Client: My target is an archaeal winged helix-turn-helix transcriptional regulator: MKNELLILKALADETRLKIVELLIEGEKCVCEIFPYIKRTQSTISLQLEVLKKAGILDSKKQGRKVYYFISNNKIYSILELLGIKTDKKNKNNGNNKDYKNKTYKK

My starting nanobody is: QVQLAESGGGLVQAGGSLRLSCAASGRSLSEISTGWFRQAPGKERDFVAGILKRYGKSYYADSVKGRFTITRDNYKNTLYLQMDSLKPEDTAVYYCKGHEREEGSYAPYAVWGQGTLVTVSS

Predicted starting complex, target first:
Amino acid sequence: MKNELLILKALADETRLKIVELLIEGEKCVCEIFPYIKRTQSTISLQLEVLKKAGILDSKKQGRKVYYFISNNKIYSILELLGIKTDKKNKNNGNNKDYKNKTYKK
Amino acid sequence: QVQLAESGGGLVQAGGSLRLSCAASGRSLSEISTGWFRQAPGKERDFVAGILKRYGKSYYADSVKGRFTITRDNYKNTLYLQMDSLKPEDTAVYYCKGHEREEGSYAPYAVWGQGTLVTVSS
């Protein structure tokens, strides 16, 4: 229960939602996020940590930089429901063949 | 898997122009977020310009805004960086960035080209 509320609270912010939207297409460092979102680098770093603590993002080190990425599949579904197009489903795309082919009758 | 190859670097005088190319194979650039980075001697690799697939919008580091233009040719599967009004501070190895994703993974990882050297003389 608490995790769902943390996710909703973390997404209920203009800057954090923009960061998540930017990350739909792949991992990015703060240096990539900053020019897109007109906020200070320190502010963006704080927002990234909020998103990470909520379980929306995770991070990994590549060379000397830290890259952030969406680590929770539910986030893509939430964004789609809000009218924000994502490619997570691809074309499978969206169809999980195993689910589609399940026999209904029991 | 995506492979990236940069070209077009060289020596140019301050105030001059260069056009960098990044030829991609293995995946269409229209399917991934792409961008240019640069690494000056003794510095960390830093962002220059990017194109978001989803919005089709270009965005730039403040230090190059108004001077550099990123474009993508989906037919040639090539990313370009037009660099105008070059300054000595633009001297760096320029890298093309793409993304690759293992099937079933949420976490795409960055893929880089080999780099192309741009030297701007004063």

Consultant: Every structure and binding outcome here is computed, not measured.

Client: After K97T and P108H, does the nanobody bind more or less avidly?

Consultant: Far less avidly, the predictions suggest, so the start remains our reference. Binder K97 forms a salt bridge with target E32 and hydrogen-bonds to the target's E27 backbone, while P108 rests on target G26. Threonine is short and uncharged, so it cannot keep that bridge, but the variant has no reliable pose and either mutation could be responsible.

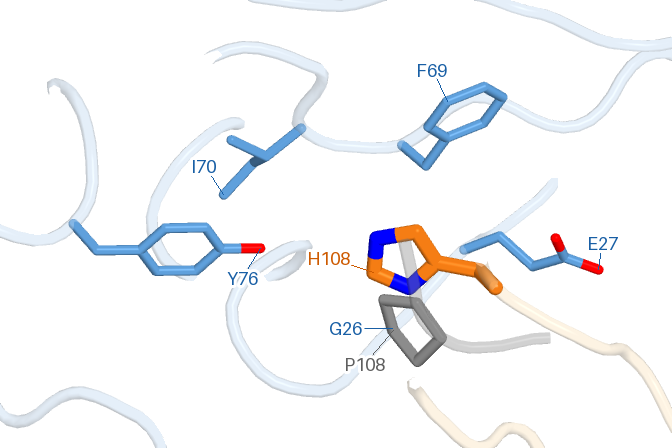
P108H near target G26, E27 and F69, with the old side chain gray, the new one orange and target residues blue. Here and below, any dashes link polar atoms that lie close in one sampled model; the description keeps to bonds found in a majority of the models.

Client: Rate K97N with A107L as positive, negative or null for affinity.

Consultant: Strongly negative, by prediction, with no dependable pose. Asparagine also removes the charge facing target E32, and leucine adds bulk where alanine meets target F69. Losing K97 is a plausible shared cause, though it is never changed alone.

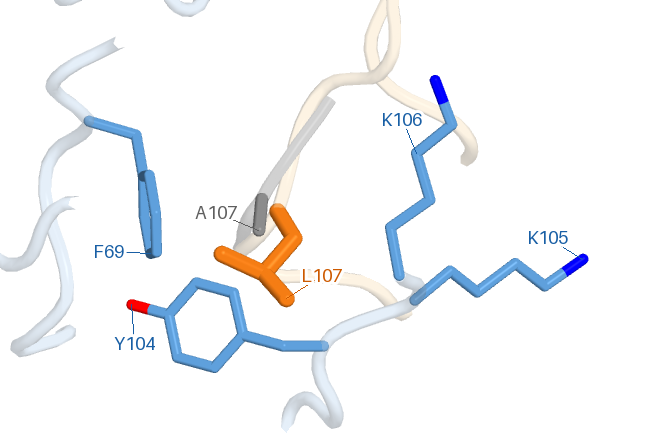
A107L with target F69, Y104, K105 and K106.

Client: What would you expect S33Y and Y106V to do to binding strength?

Consultant: Probably strengthen it, according to the model, so both enter the reference. S33 touches target E25 and hydrogen-bonds to target K28; tyrosine lies against both and reaches target E32 with a hydrogen bond. Y106 contacts target N73 and K88, whereas valine nestles along target I70 through N73, its backbone bonding to target Y76. The smaller residue may let CDR3 sit closer.

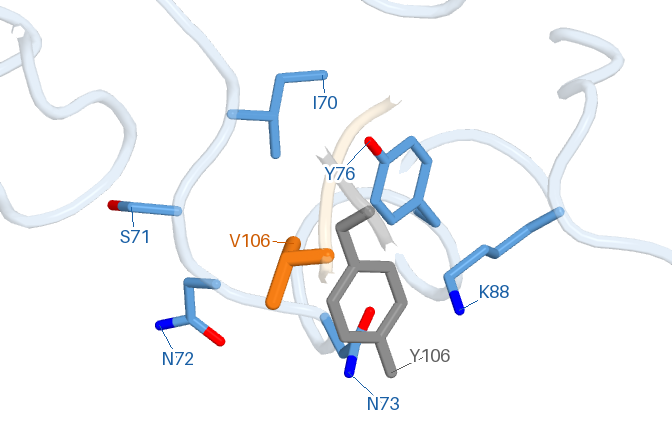
Y106V with target I70 through N73, Y76 and K88.

Client: So if I introduce Y55R and Y109P, does binding go down?

Consultant: Yes, predicted binding drops sharply, and no convincing pose remains. Y55 only grazes target E21 and Y36, and Y109 target E27 and K60, so lost contacts explain little. Proline might distort the neighboring CDR3 backbone, which bonds to target E27.

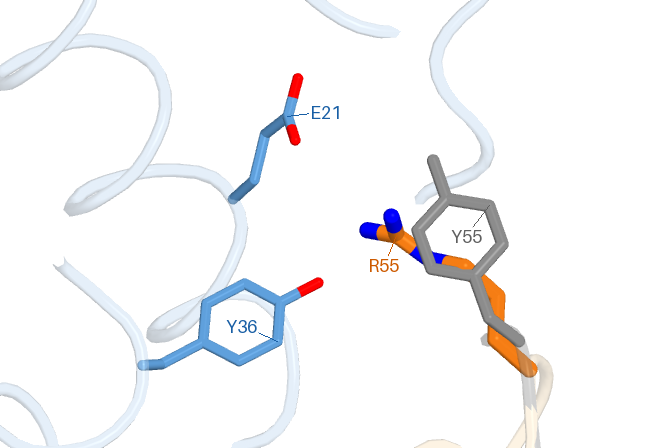
Y55R with target E21 and Y36.

Client: After Y33I and S105T, is binding tighter or looser?

Consultant: Apparently neither; modelled binding looks unchanged, and the reference stays. Isoleucine gives up the tyrosine's contacts with target E25, K28 and E32, while position 105 still just brushes target K88. New contacts from binder T34 to target E25 and binder K57 to target Y36 may compensate.

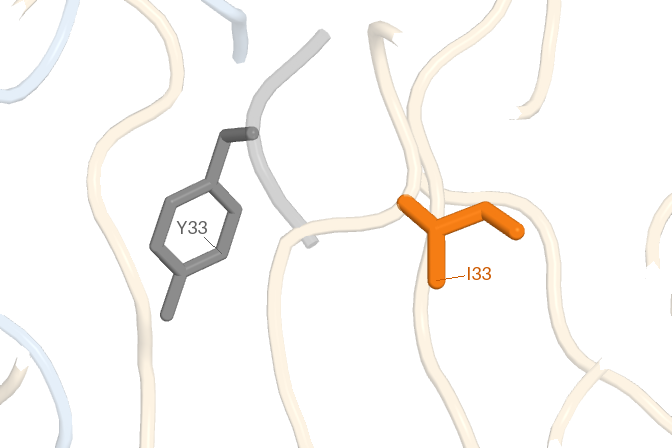
Y33I, with the old binder laid onto the new pose and no target residue close enough to draw.

Client: Is R54K with Y109L positive, negative or null for affinity?

Consultant: Null is the prediction, so neither is kept. R54 contacts target I24, E25 and the K85 backbone; lysine instead pairs with target E21. Leucine settles against target E27, but binder V106 loses its bond to target Y76. Gains and losses may cancel.

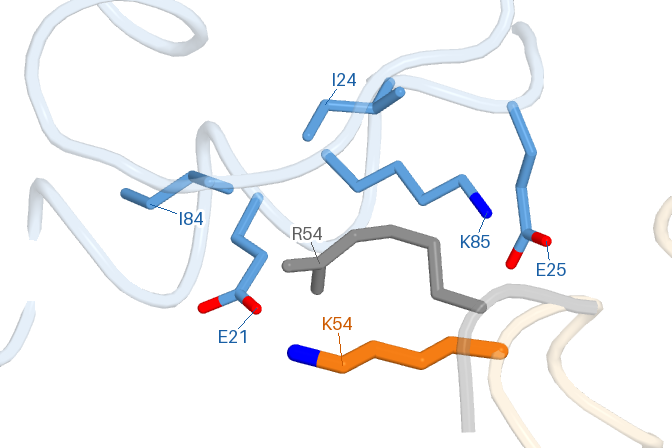
R54K with target E21, I24, E25 and K85.

Client: What should V106Y and Y109E do to binding, if anything?

Consultant: I expect them to weaken it greatly. Tyrosine touches target F69 and S71, giving up valine's broader fit and the bond to target Y76. Glutamate only skims target K60, and its charge may be unwelcome near target E27.

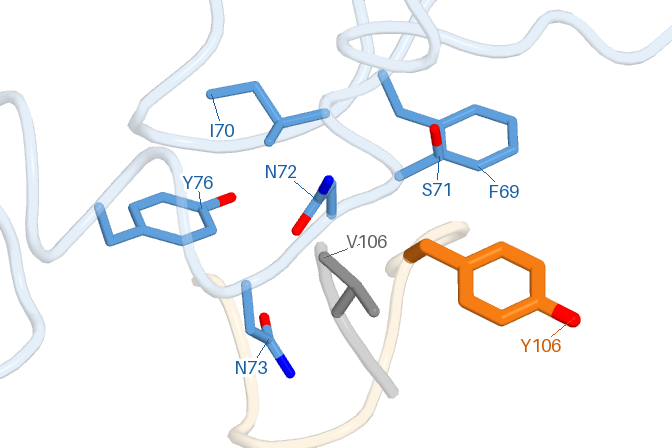
V106Y with target F69 through N73 and Y76.

Client: If I introduce Y59K and H99R, does binding fall?

Consultant: Yes, steeply in the model, leaving no trustworthy pose. Y59 lies against target P35 and Y36 and bonds to the target's E32 backbone. H99 sits on target G26 and bonds to the target's E27 backbone. Long, charged replacements may suit these close, uncharged contacts poorly.

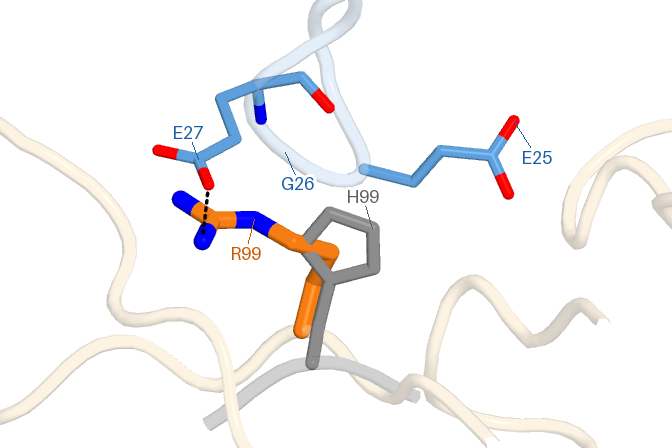
H99R with target E25, G26 and E27.

Client: After S28K and R101Y, does it bind more or less avidly?

Consultant: Much less avidly, by prediction, with no settled pose. Binder S28 has no steady partner, and R101 sits near the like-charged target K88, so the contacts don't explain this loss.

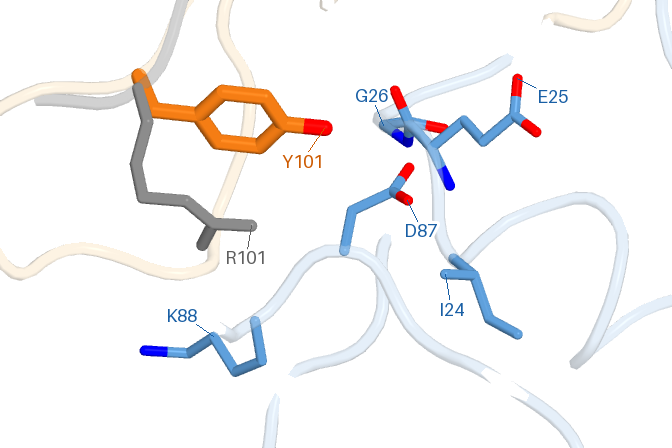
R101Y laid onto the earlier design's pose, near target E25, D87 and K88.

Client: Rate Y33M with Y59T for affinity.

Consultant: Strongly negative, the model suggests. Methionine keeps target E25 but loses target K28 and E32. Threonine still touches target P35 and Y36, without the bond to the target's E32 backbone. Loosening two holds on that glutamate together may be the cost.

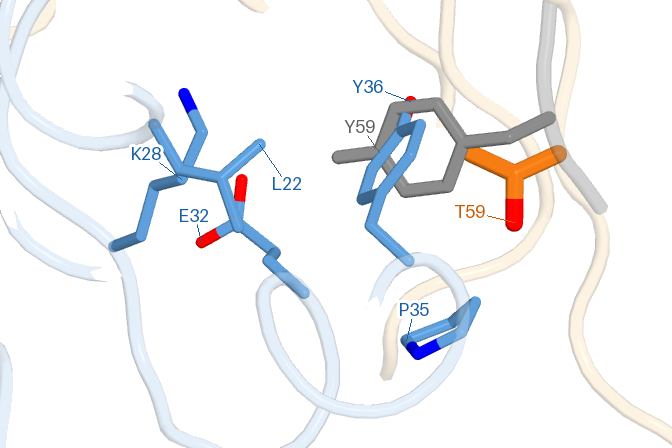
Y59T with target E32, P35 and Y36.

Client: What would you expect from Y33T and A110Y?

Consultant: Much weaker predicted binding, without a credible pose. Threonine lacks the tyrosine's reach toward target E32. A110 fits against target E27 and bonds to it through its own backbone, so a large ring there could push that close contact apart.

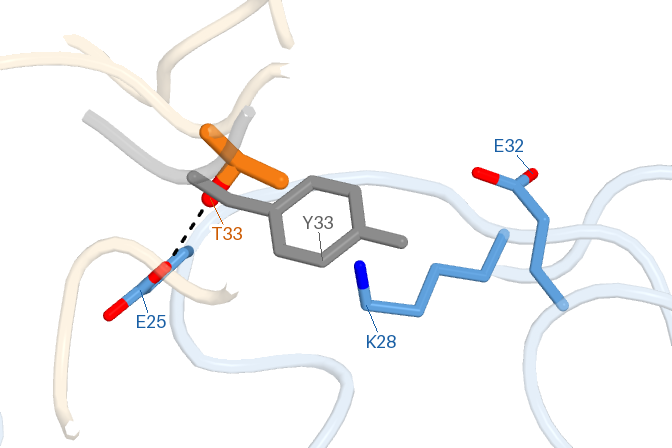
Y33T with target E25, K28 and E32.

Client: So with Y33R and A107F, does binding go down?

Consultant: Yes, computed binding falls heavily, and the pose is uncertain. Y33 lies among target E25, E32 and K28, so arginine would meet a like charge as well as acids. Phenylalanine may crowd target F69, which alanine already reaches.

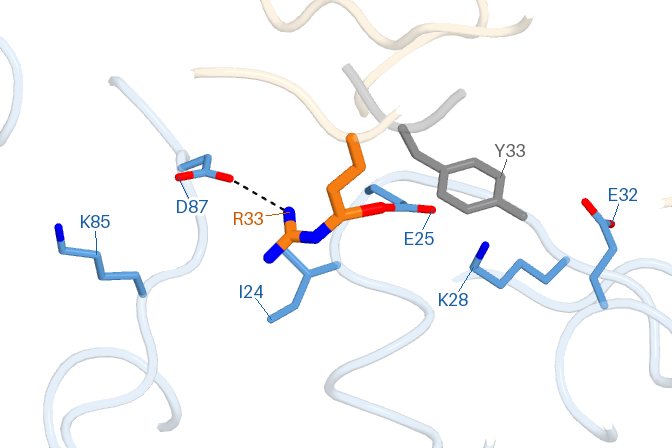
Y33R with target E25, K28, E32 and D87.

Client: After L52F, R54K and Y59M, is binding more or less avid?

Consultant: Far less avid in the predictions, with no clear placement. L52 fits against target L22, E25 and Y36, where a ring may be too large, and methionine lacks Y59's hydroxyl for bonding near target E32. R54K is tolerated alongside Y109L, which casts more suspicion on the other two.

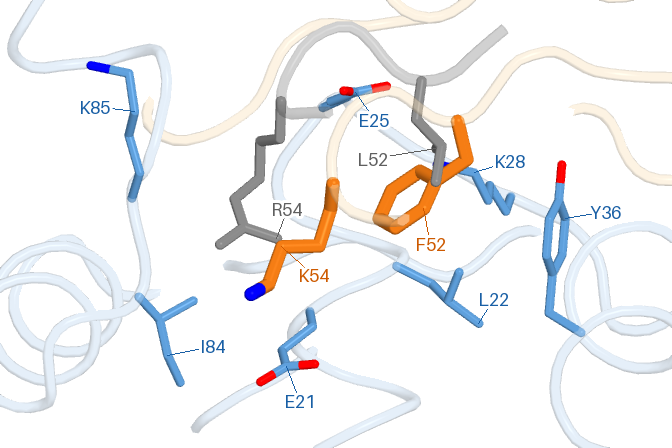
L52F and R54K with target E21, L22, E25 and Y36.

Client: Rate Y59W, H99N and P108A together: positive, negative or null?

Consultant: Positive for predicted affinity, and all three join the reference. Tryptophan keeps the contacts with target E32, P35 and Y36, and its broader ring also reaches target L22 and K28. Asparagine retains histidine's hold on target G26 and E27 and adds a bond to the target's E25 backbone. Alanine loses proline's packing on target E25 and G26 but preserves the backbone pairing with target E27. No single mutation can take the credit.

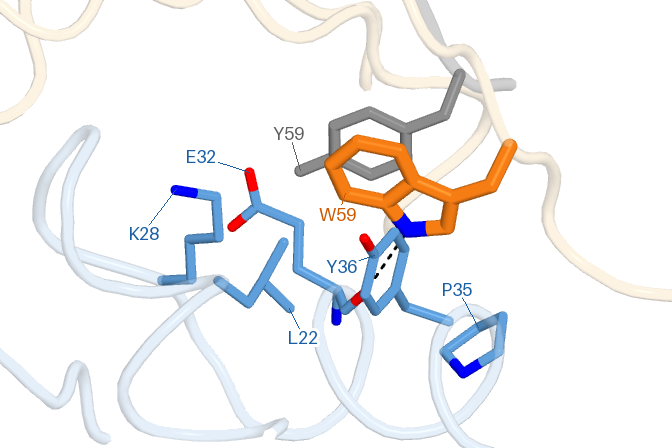
Y59W with target L22, K28, E32, P35 and Y36.

Client: What might K53R and A107P do to binding strength?

Consultant: Probably weaken it, the model says. Arginine keeps lysine's contacts and forms a salt bridge with target D87, and proline still touches target F69. However, binder V106 loses target I70 and N72, perhaps because its rigid new neighbor shifts the loop.

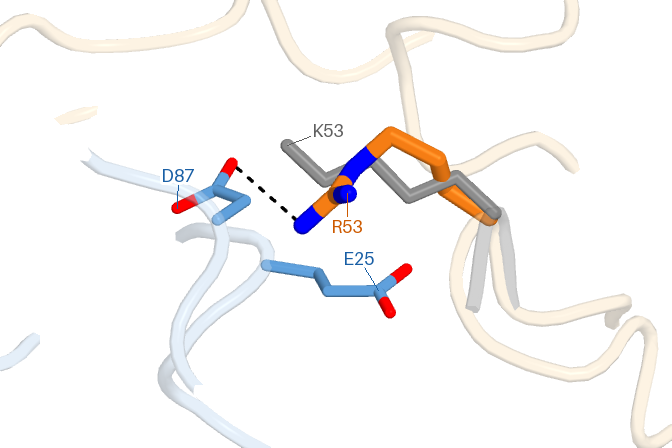
K53R with target E25 and D87.

Client: If I introduce R101K and A107R, does binding drop?

Consultant: Yes, a large drop is predicted. Position 101 leaves target K88 and scarcely reaches target N73. R107 keeps target F69 and gains a salt bridge with target E27, but approaches the positive target K60, while binder V106 and Y109 lose some packing. Repulsion and crowding may outweigh the bridge.

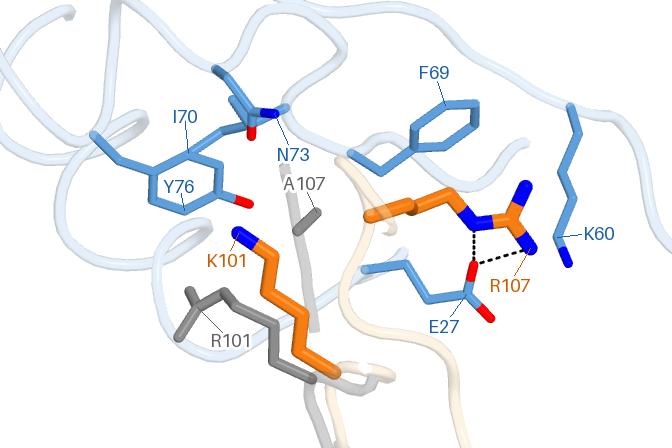
A107R and R101K near target E27, K60, F69 and N73, with the old binder laid onto the new pose.

Client: After R54Y and A107I, does it bind more or less avidly?

Consultant: Far less avidly, it seems from the model, with no reliable pose. Tyrosine cannot reproduce R54's salt bridge with target E25, and branched isoleucine may fit poorly in alanine's place against target F69.

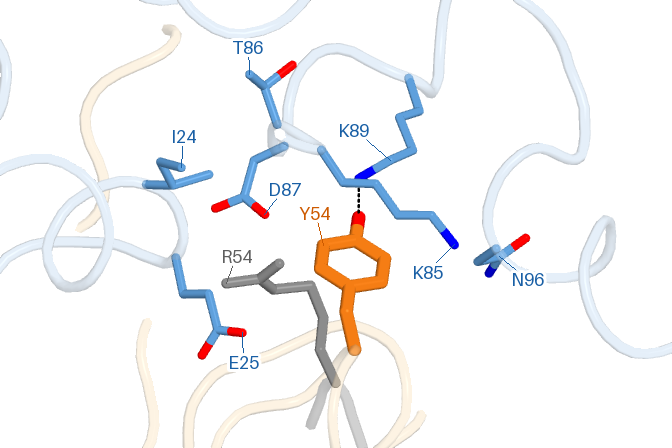
R54Y with target I24, E25, K85 and D87.

Client: How do E102P and E103W rate for affinity?

Consultant: Positive, by prediction, so both enter the reference. Neither position steadily touches the target before or after, so direct contacts don't explain the gain. Removing two negative charges may help against a site rich in glutamate, or the loop may adopt a more favorable shape.

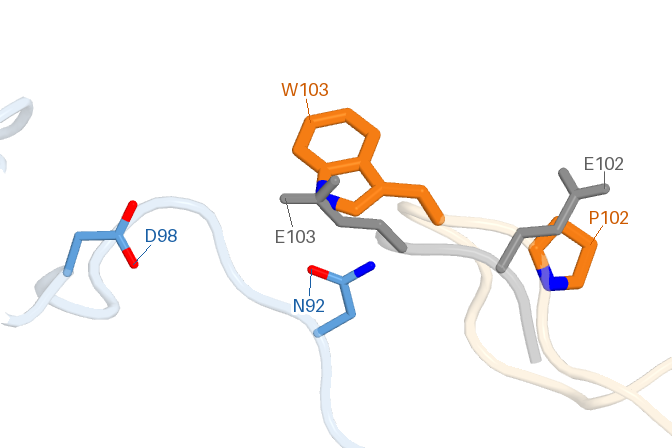
E102P and E103W with target N92 and D98.

Client: What would you expect Y33S and A108P to do?

Consultant: Weaken modelled binding greatly, although both restore starting residues. Serine keeps target E25 but loses target K28 and E32. Proline touches target E27, K60 and F69 but lacks alanine's backbone pairing with that E27; the pose shifts, and binder N99 and V106 lose contacts. Proline makes that pairing in an earlier reference, so its effect probably depends on its surroundings.

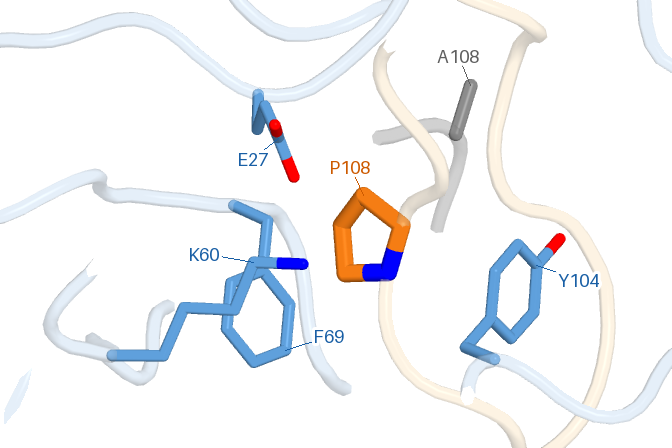
A108P near target E27, K60 and F69, with the old binder laid onto the new pose.

Client: Which design comes out best overall?

Consultant: The one carrying S33Y, Y59W, H99N, E102P, E103W, Y106V and P108A, predicted to bind far better than the start: QVQLAESGGGLVQAGGSLRLSCAASGRSLSEIYTGWFRQAPGKERDFVAGILKRYGKSWYADSVKGRFTITRDNYKNTLYLQMDSLKPEDTAVYYCKGNERPWGSVAAYAVWGQGTLVTVSS

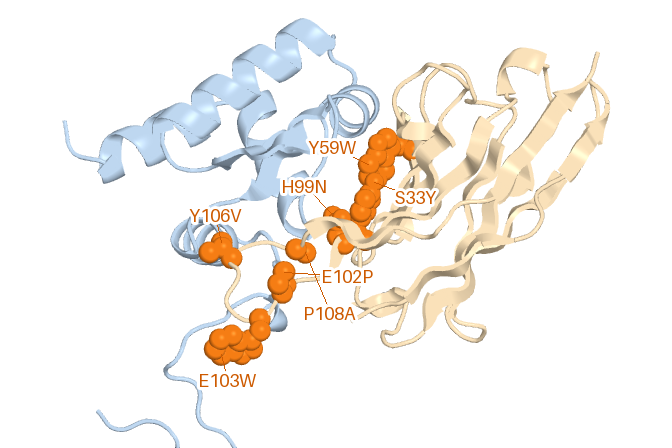
The final complex, with the target pale blue, the binder pale orange and side chains that differ from the start as orange spheres.

Client: What does this target want from a binder?

Consultant: The predictions favor a close hold on the target's E25 to E32 stretch. That means positive side chains at binder 53, 54 and 97, facing target D87, E25 and E32 respectively, a compact hydrogen-bonding residue at binder 99, and alanines at binder 108 and 110 whose backbones meet target E27.

Around that center, they favor a broad, hydrogen-bonding aromatic at binder 59 against target L22, P35 and Y36, supported by binder F37, F47 and L52, and a small hydrophobic residue at binder 106 along target I70 to N73. Tyrosine suits binder 33, though isoleucine is tolerated alongside S105T. Proline and tryptophan are preferred to the glutamate pair at binder 102 and 103, even without contact.

They disfavor variants that remove binder K97, replace A107 or A110 with something larger, take the ring from position 59, or put proline or glutamate at 109. Because the mutations come in groups, each preference is an inference, but an added salt bridge generally looks like a poor trade for disturbed CDR3 packing.